# Tuning a minibinder against a DUF551 protein

The target is a DUF551 domain-containing protein from Lachnospiraceae, or possibly one domain of it. The binding site lies mainly on helices near its N-terminus.

Target sequence: MQELEKILEEIDKEIAKERVICEDLEDTPGWRLYEKTMNRAKDIIRKHMNGGWIPCEKRMPDKEEYCGGDSRGIPWLKRLEIAYMTDTVEYIHGCYDGCKWFDKRYGKIENVIAWKIHEPYHPERRR

Starting binder, 68 residues: SIEEIYEDAMEDPALSEEEKEIISEIYYAVMEDLEDARENYEDPEAVKMMEIMAKRGFRLIVELFANN

Predicted complex (target, then binder):
Amino acid sequence: MQELEKILEEIDKEIAKERVICEDLEDTPGWRLYEKTMNRAKDIIRKHMNGGWIPCEKRMPDKEEYCGGDSRGIPWLKRLEIAYMTDTVEYIHGCYDGCKWFDKRYGKIENVIAWKIHEPYHPERRR
Amino acid sequence: SIEEIYEDAMEDPALSEEEKEIISEIYYAVMEDLEDARENYEDPEAVKMMEIMAKRGFRLIVELFANN
């Protein structure tokens, strides 16, 4: 009950079982939503574990889960908190496009070791 | 329904306040994804299957918290 890591392991086991059962259904919207739901659940659980930081060696952001497109058809990526290594751990906000980490003003960000869901303050949601 | 599973979980004394907060965050993420599906898919059978699969996933998560 208090072992969030054990719950993450059980979620992975259940995803694997469902994938085997639904092997012919992997390209269906139902399967894709199930997988998205379970992966987002894991990210939310991890947020409550390590101050919200997700190590890159455990999981990179999925483009479909953390991106969108605007009405002009121009894709955009949700900004994430990023920890990267120089001589020490440094922090910046930025995006992952499936290949690289970057910020529009800073440029390419090297040696990223962890990322975190950015949760901006929304005063109207506090009520 | 997914809403009933959520409401039962929020009243479950076996779940801690932290576990209820985690479940709540997951619930709202699931409902957001379903709303997007209803807006973007024209095939009602596909949307119905998406709802069934989302419910299956959410129920499993709640059960893992409650039974673990």

Nothing here is measured: every structure and outcome is a computed prediction. Each mutant is compared with the parent, the best design so far. Mutated residues always belong to the binder, and the residues they contact belong to the target.

## E19Y + V30I

In the binder's second helix, Glu19 grazes target Met1 and Val30 grazes Thr37. Should the binder carry E19Y + V30I, its affinity is predicted to hold steady. Tyr19 hydrogen-bonds to Glu3 and meets Leu4, while Ile30 rests on Thr37. Binder Leu60 loses Met38, perhaps offsetting these gains.

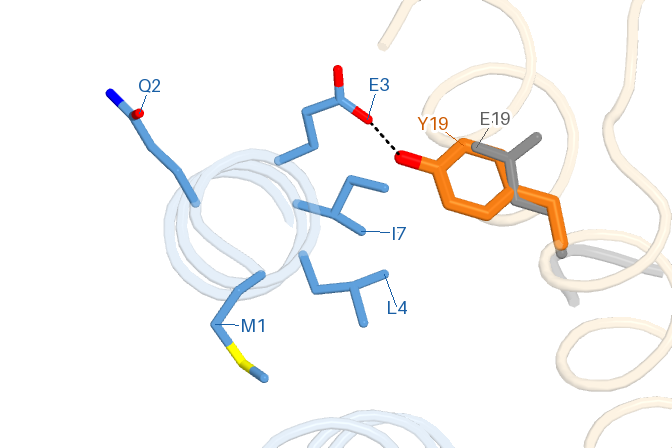
E19Y near target Met1, Glu3 and Leu4, with the old side chain gray, the new one orange and target residues blue. Each close-up shows one of several predicted models, with close polar atoms joined by dashes; a bond that most other predictions lack is treated as absent in the text.

## E19L + A29I

Glu19 again starts at the edge of target Met1, while Ala29 skims Arg40 and Ile44. In the presence of E19L + A29I, modelled binding appears unaffected. Leu19 only brushes Leu4, but Ile29 settles against Arg40 and Ile44. Binder Leu60 and Ile61 each lose a contact, so packing may simply be redistributed.

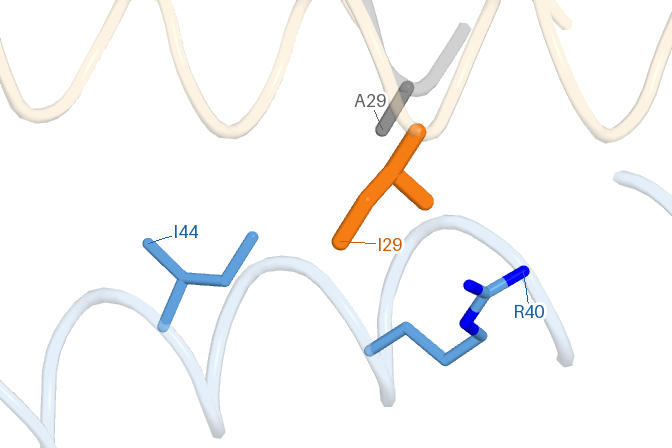
A29I beside target Arg40 and Ile44.

## M50W + G57K

In the third helix, Met50 lies on target Pro29 and Leu33, and Gly57 scarcely reaches Tyr34 and Met38. The M50W + G57K mutant is predicted to bind worse. Trp50 contacts Gly30, Leu33 and Thr37, and Lys57 contacts Tyr34, Thr37 and Met38. Several other contacts disappear, suggesting that the added bulk crowds this face.

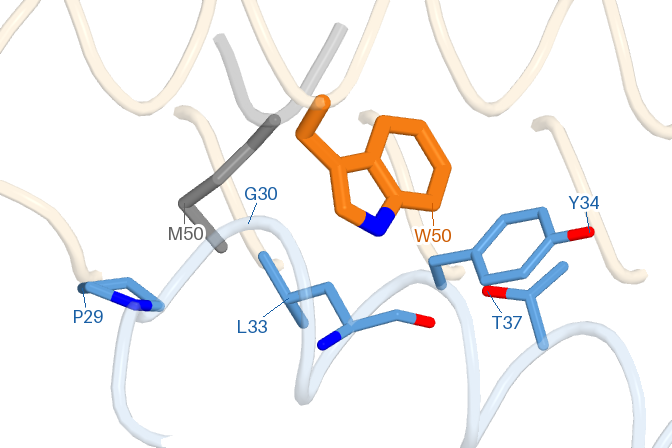
M50W among target Pro29, Gly30, Leu33 and Thr37.

## I26E + V30P

Ile26 packs against target Ala41 and Ile44, while Val30 hardly meets Thr37. With I26E + V30P, predicted affinity falls sharply. Glu26 lies against Thr37, Arg40 and Ala41, hydrogen-bonding to the Ala41 backbone, and Pro30 makes little contact. A charge on a hydrophobic patch and a proline within a helix are both plausible costs.

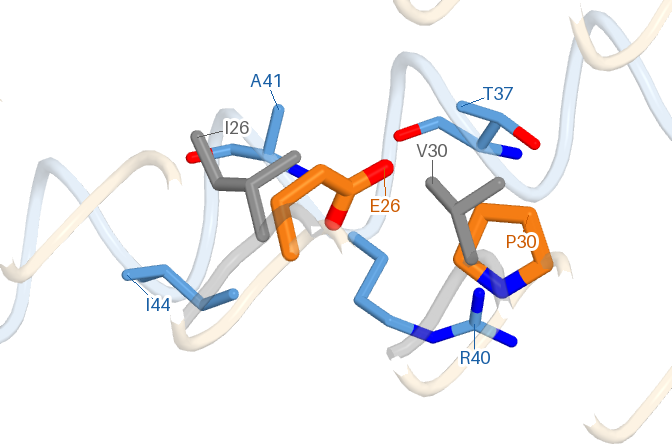
I26E + V30P facing target Thr37, Arg40, Ala41 and Ile44.

## M53Q + N68Q

Met53 covers target Gly30 and Tyr34, and the terminal Asn68 touches Ile7. With M53Q + N68Q, computed binding appears unchanged. Gln53 keeps only Gly30, while Gln68 adds Glu3 to its Ile7 contact. Both positions seem to tolerate glutamine.

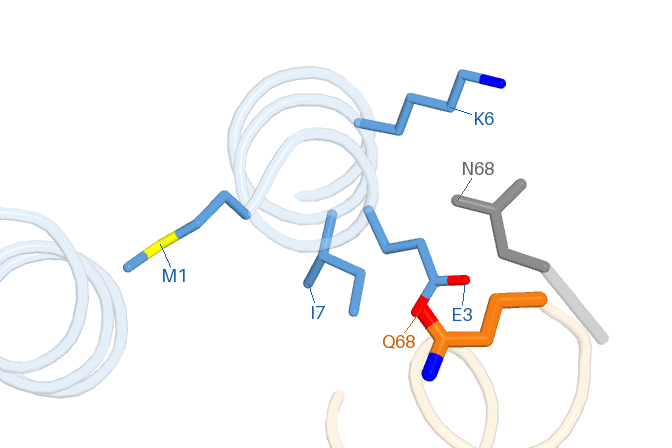
N68Q near target Glu3 and Ile7.

## E18H + I22N

Binder Glu18 grazes target His48, while Ile22 packs against Leu4 and His48. The E18H + I22N mutant is expected to bind less well. His18 finds no lasting partner, Asn22 loses Leu4, and binder Glu21 loses His48. Replacing a hydrophobic side chain with a polar one at 22 is the likelier cause, though the mutations are not separated.

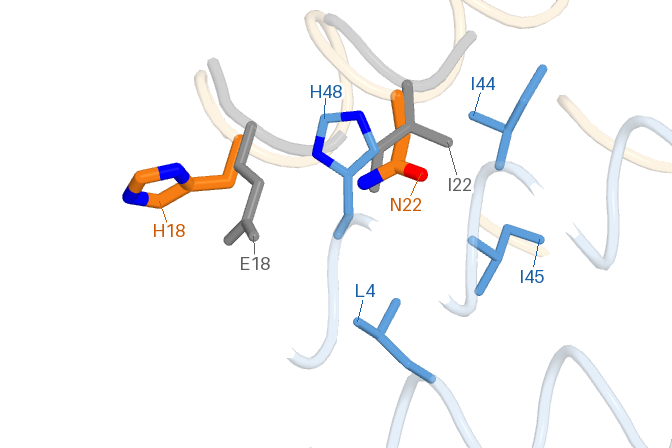
E18H + I22N with target Leu4, Ile44, Ile45 and His48.

## E18T + M50V

Binder Glu18 has only its faint contact with target His48, and Met50 rests on Pro29 and Leu33. Should the binder carry E18T + M50V, predicted affinity stays level. Thr18 makes no stable contact, and Val50 retains both partners. A smaller hydrophobic residue apparently suffices at 50.

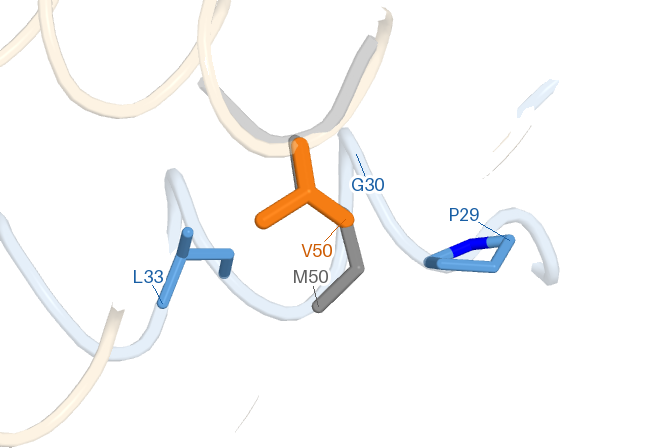
M50V against target Pro29, Gly30 and Leu33.

## A46L + R56N

In the third helix, Ala46 has no regular partner, while Arg56 forms a salt bridge with target Glu18. In the presence of A46L + R56N, modelled binding appears unaffected. Leu46 reaches Pro29, and Asn56 lets go of the target. Either the bridge contributes little or the new packing compensates.

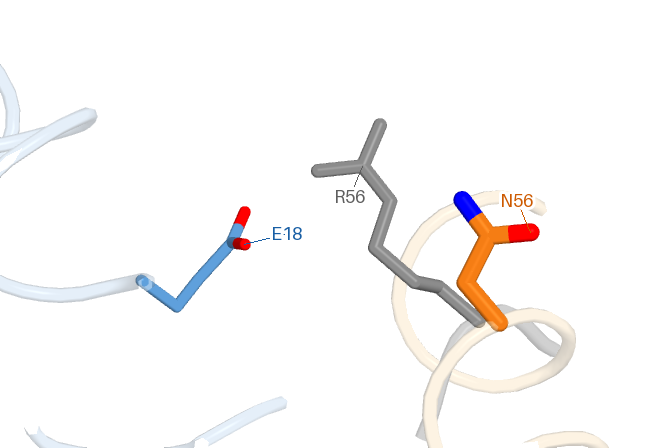
R56N opposite target Glu18.

## A54G + K55A

Ala54 sits on target Leu33, and Lys55 makes no consistent contact. The A54G + K55A mutant is predicted to bind about as well as the parent. Gly54 only skims Leu33 and Thr37, and Ala55 stays clear. Neither original side chain seems essential.

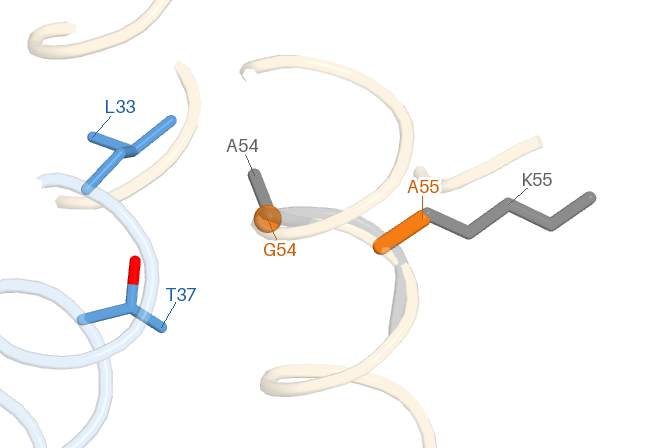
A54G + K55A near target Leu33 and Thr37.

## E19R + E32F

Glu19 brushes target Met1, and Glu32 forms a salt bridge with Arg40. With E19R + E32F, expected affinity holds steady. Arg19 pairs with Glu3, while Phe32 finds no partner. One bridge replaces another, and such peripheral charge pairs are often worth little because water competes for them.

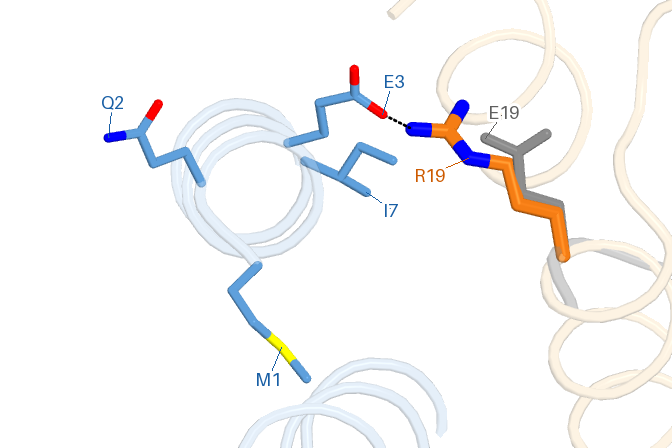
E19R near target Met1, Glu3 and Ile7.

## A29V + G57A

Ala29 lightly touches target Arg40 and Ile44, as Gly57 does Tyr34 and Met38. In the presence of A29V + G57A, predicted binding appears enhanced. Val29 packs against Arg40, and Ala57 nestles among Tyr34, Thr37 and Met38, although binder Glu32 loses its salt bridge and Leu60 loses Met38.

Alanine probably fills a small gap, and it favors a helix more than glycine does. Valine may contribute too, though the earlier mutant with isoleucine at 29 brought no gain. Both mutations pass into the new parent.

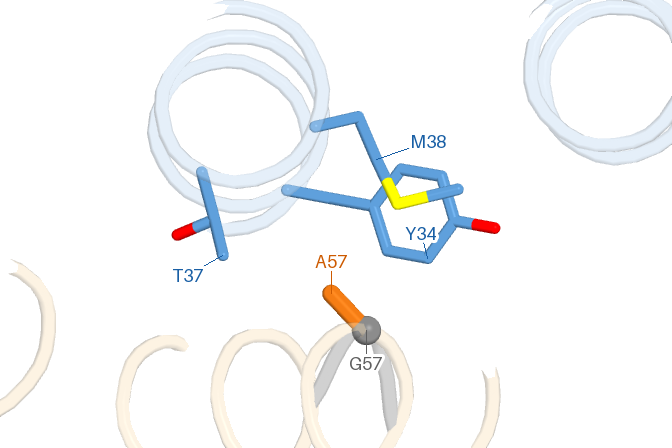
G57A among target Tyr34, Thr37 and Met38.

## R56H + N68K

In this parent, Arg56 pairs with target Glu18 and leans on Tyr34, while Asn68 hydrogen-bonds to Glu3. The R56H + N68K mutant is computed to bind about the same. His56 keeps Tyr34 and hydrogen-bonds to Glu18, and Lys68 rests against Glu3. Again, the salt bridge looks replaceable.

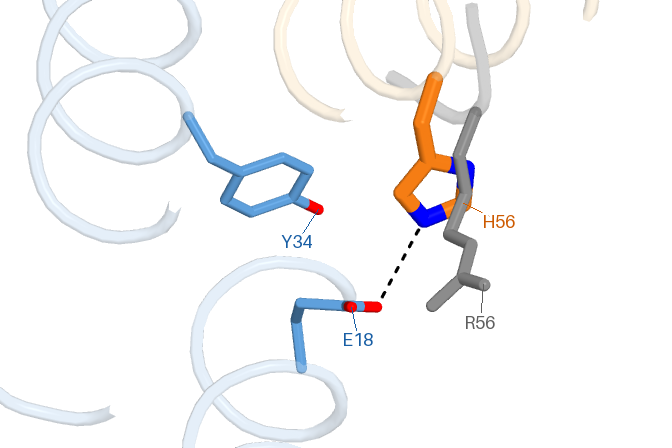
R56H beside target Glu18 and Tyr34.

## A54Y + L64P

Ala54 contacts target Leu33, and Leu64, late in the third helix, contacts Ile7 and Glu10. Should the binder carry A54Y + L64P, its affinity is predicted to fall. Tyr54 meets Tyr34, Thr37 and Met38, hydrogen-bonding to Thr37, while Pro64 keeps only Ile7. The binder shifts, and its Met50 and Met53 lose contacts. The ring may wedge the surfaces apart, or proline may distort the helix.

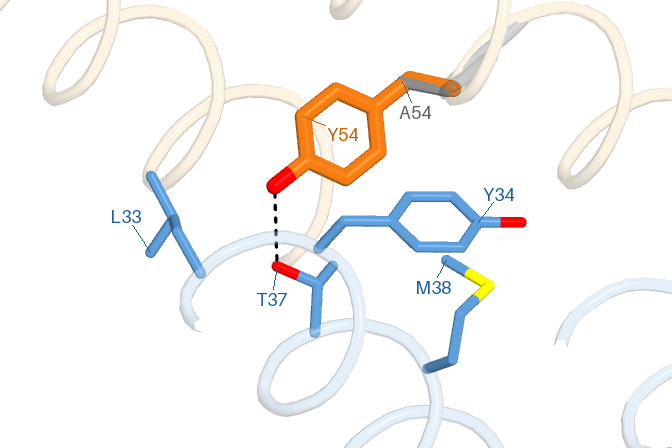
A54Y with target Leu33, Tyr34, Thr37 and Met38, the old binder laid onto the new pose.

## D33F + L60F

Asp33, in the second helix, forms salt bridges with target Lys36 and Arg40, while Leu60 touches Glu14. With D33F + L60F, modelled binding appears stronger. Phe33 lies across Leu33, Lys36 and Arg40, and Phe60 spans Glu10, Ile11, Glu14 and Met38.

Long charged side chains have hydrocarbon stems on which rings can pack. The broader nonpolar contact probably outweighs the lost bridges, though neither mutation can be credited alone. Both join the parent.

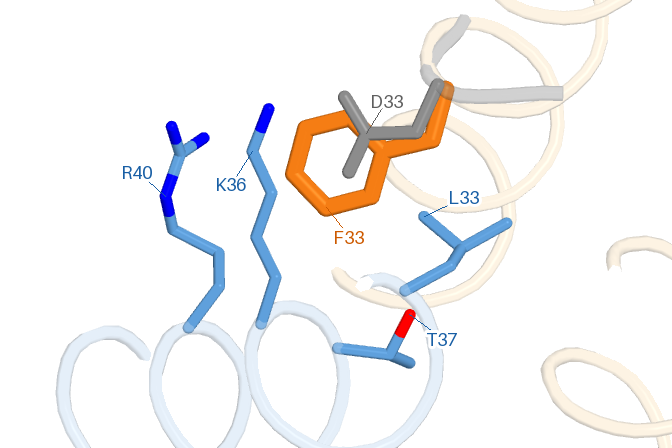
D33F alongside target Leu33, Lys36, Thr37 and Arg40.

## Y41F + L64A

Tyr41, in a binder loop, rests on target Pro29, and Leu64 now contacts Glu10. The Y41F + L64A mutant is predicted to match the parent's binding. Phe41 keeps Pro29, while Ala64 merely grazes Ile7, which binder Asn68 now contacts. The hydroxyl at 41 and the bulk at 64 both seem dispensable.

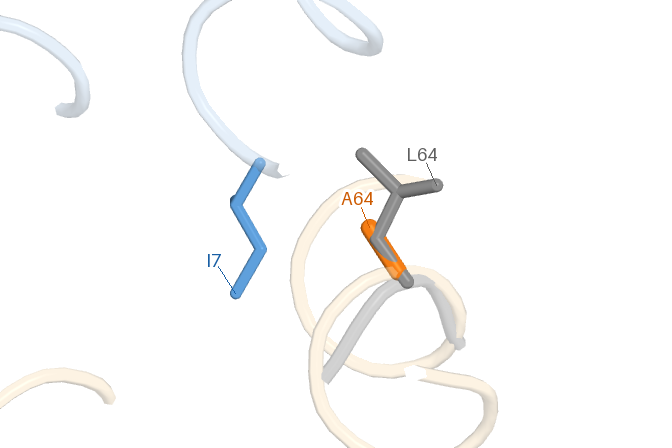
L64A near target Ile7, the old binder laid onto the new pose.

## E18D + A57R

Binder Glu18 skims target Met1 and His48, while Ala57 fits against Tyr34, Thr37 and Met38. With E18D + A57R, predicted affinity drops steeply. Asp18 just brushes Met1. Arg57 contacts Tyr34 and Met38 and forms a salt bridge with target Glu18, but binder Ala54 loses Leu33 and Ile61 loses Ala41. Arginine is the likelier culprit: like lysine earlier, it puts a long, charged chain into an apparently small space.

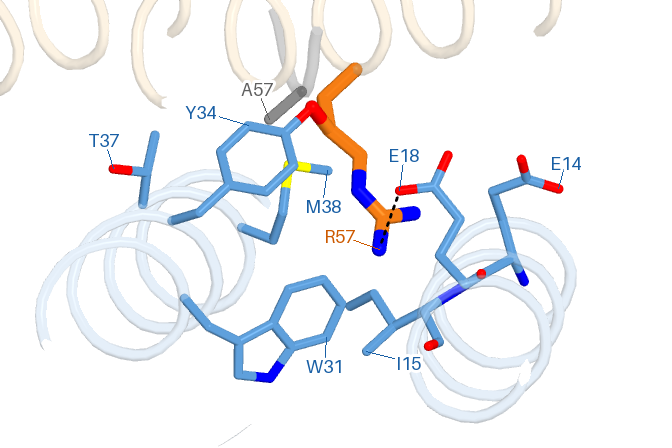
A57R among target Glu18, Tyr34, Thr37 and Met38.

## What this target wants from a binder

The best design carries A29V + D33F + G57A + L60F. It has a confidently modelled interface and is predicted to bind far better than the start.

Final sequence: SIEEIYEDAMEDPALSEEEKEIISEIYYVVMEFLEDARENYEDPEAVKMMEIMAKRAFRFIVELFANN

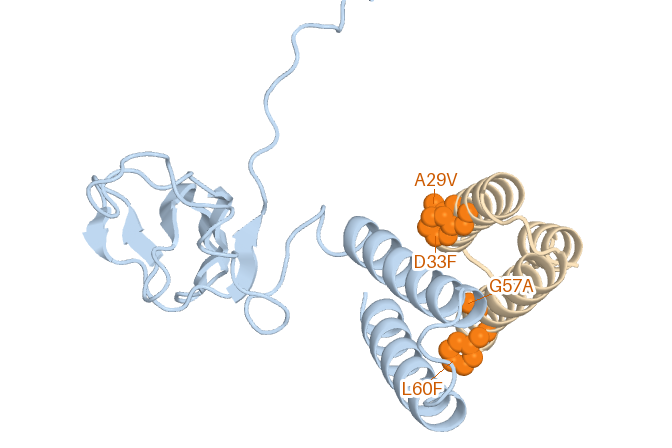
The final complex, with the target pale blue, the binder pale orange and side chains that differ from the start as orange spheres.

The predictions favor closely fitted hydrophobic side chains along the binder's second and third helices. Binder Ile22 and Ile26 cover target Leu4, His48, Ala41 and Ile44. Binder Val29 with Ala57 supplies modest added bulk, and Phe33 with Phe60 supplies broad aromatic packing. Binder Glu25, Ile61 and Phe65 also line the interface, but their roles remain untested.

Binder positions 19, 56 and 68 tolerate varied side chains, and new salt bridges bring no evident reward. Although every mutation is judged as part of a pair, the predictions argue against polar residues at 22 and 26, long charged residues at 57, large rings at 50 and 54, and prolines within the binding helices.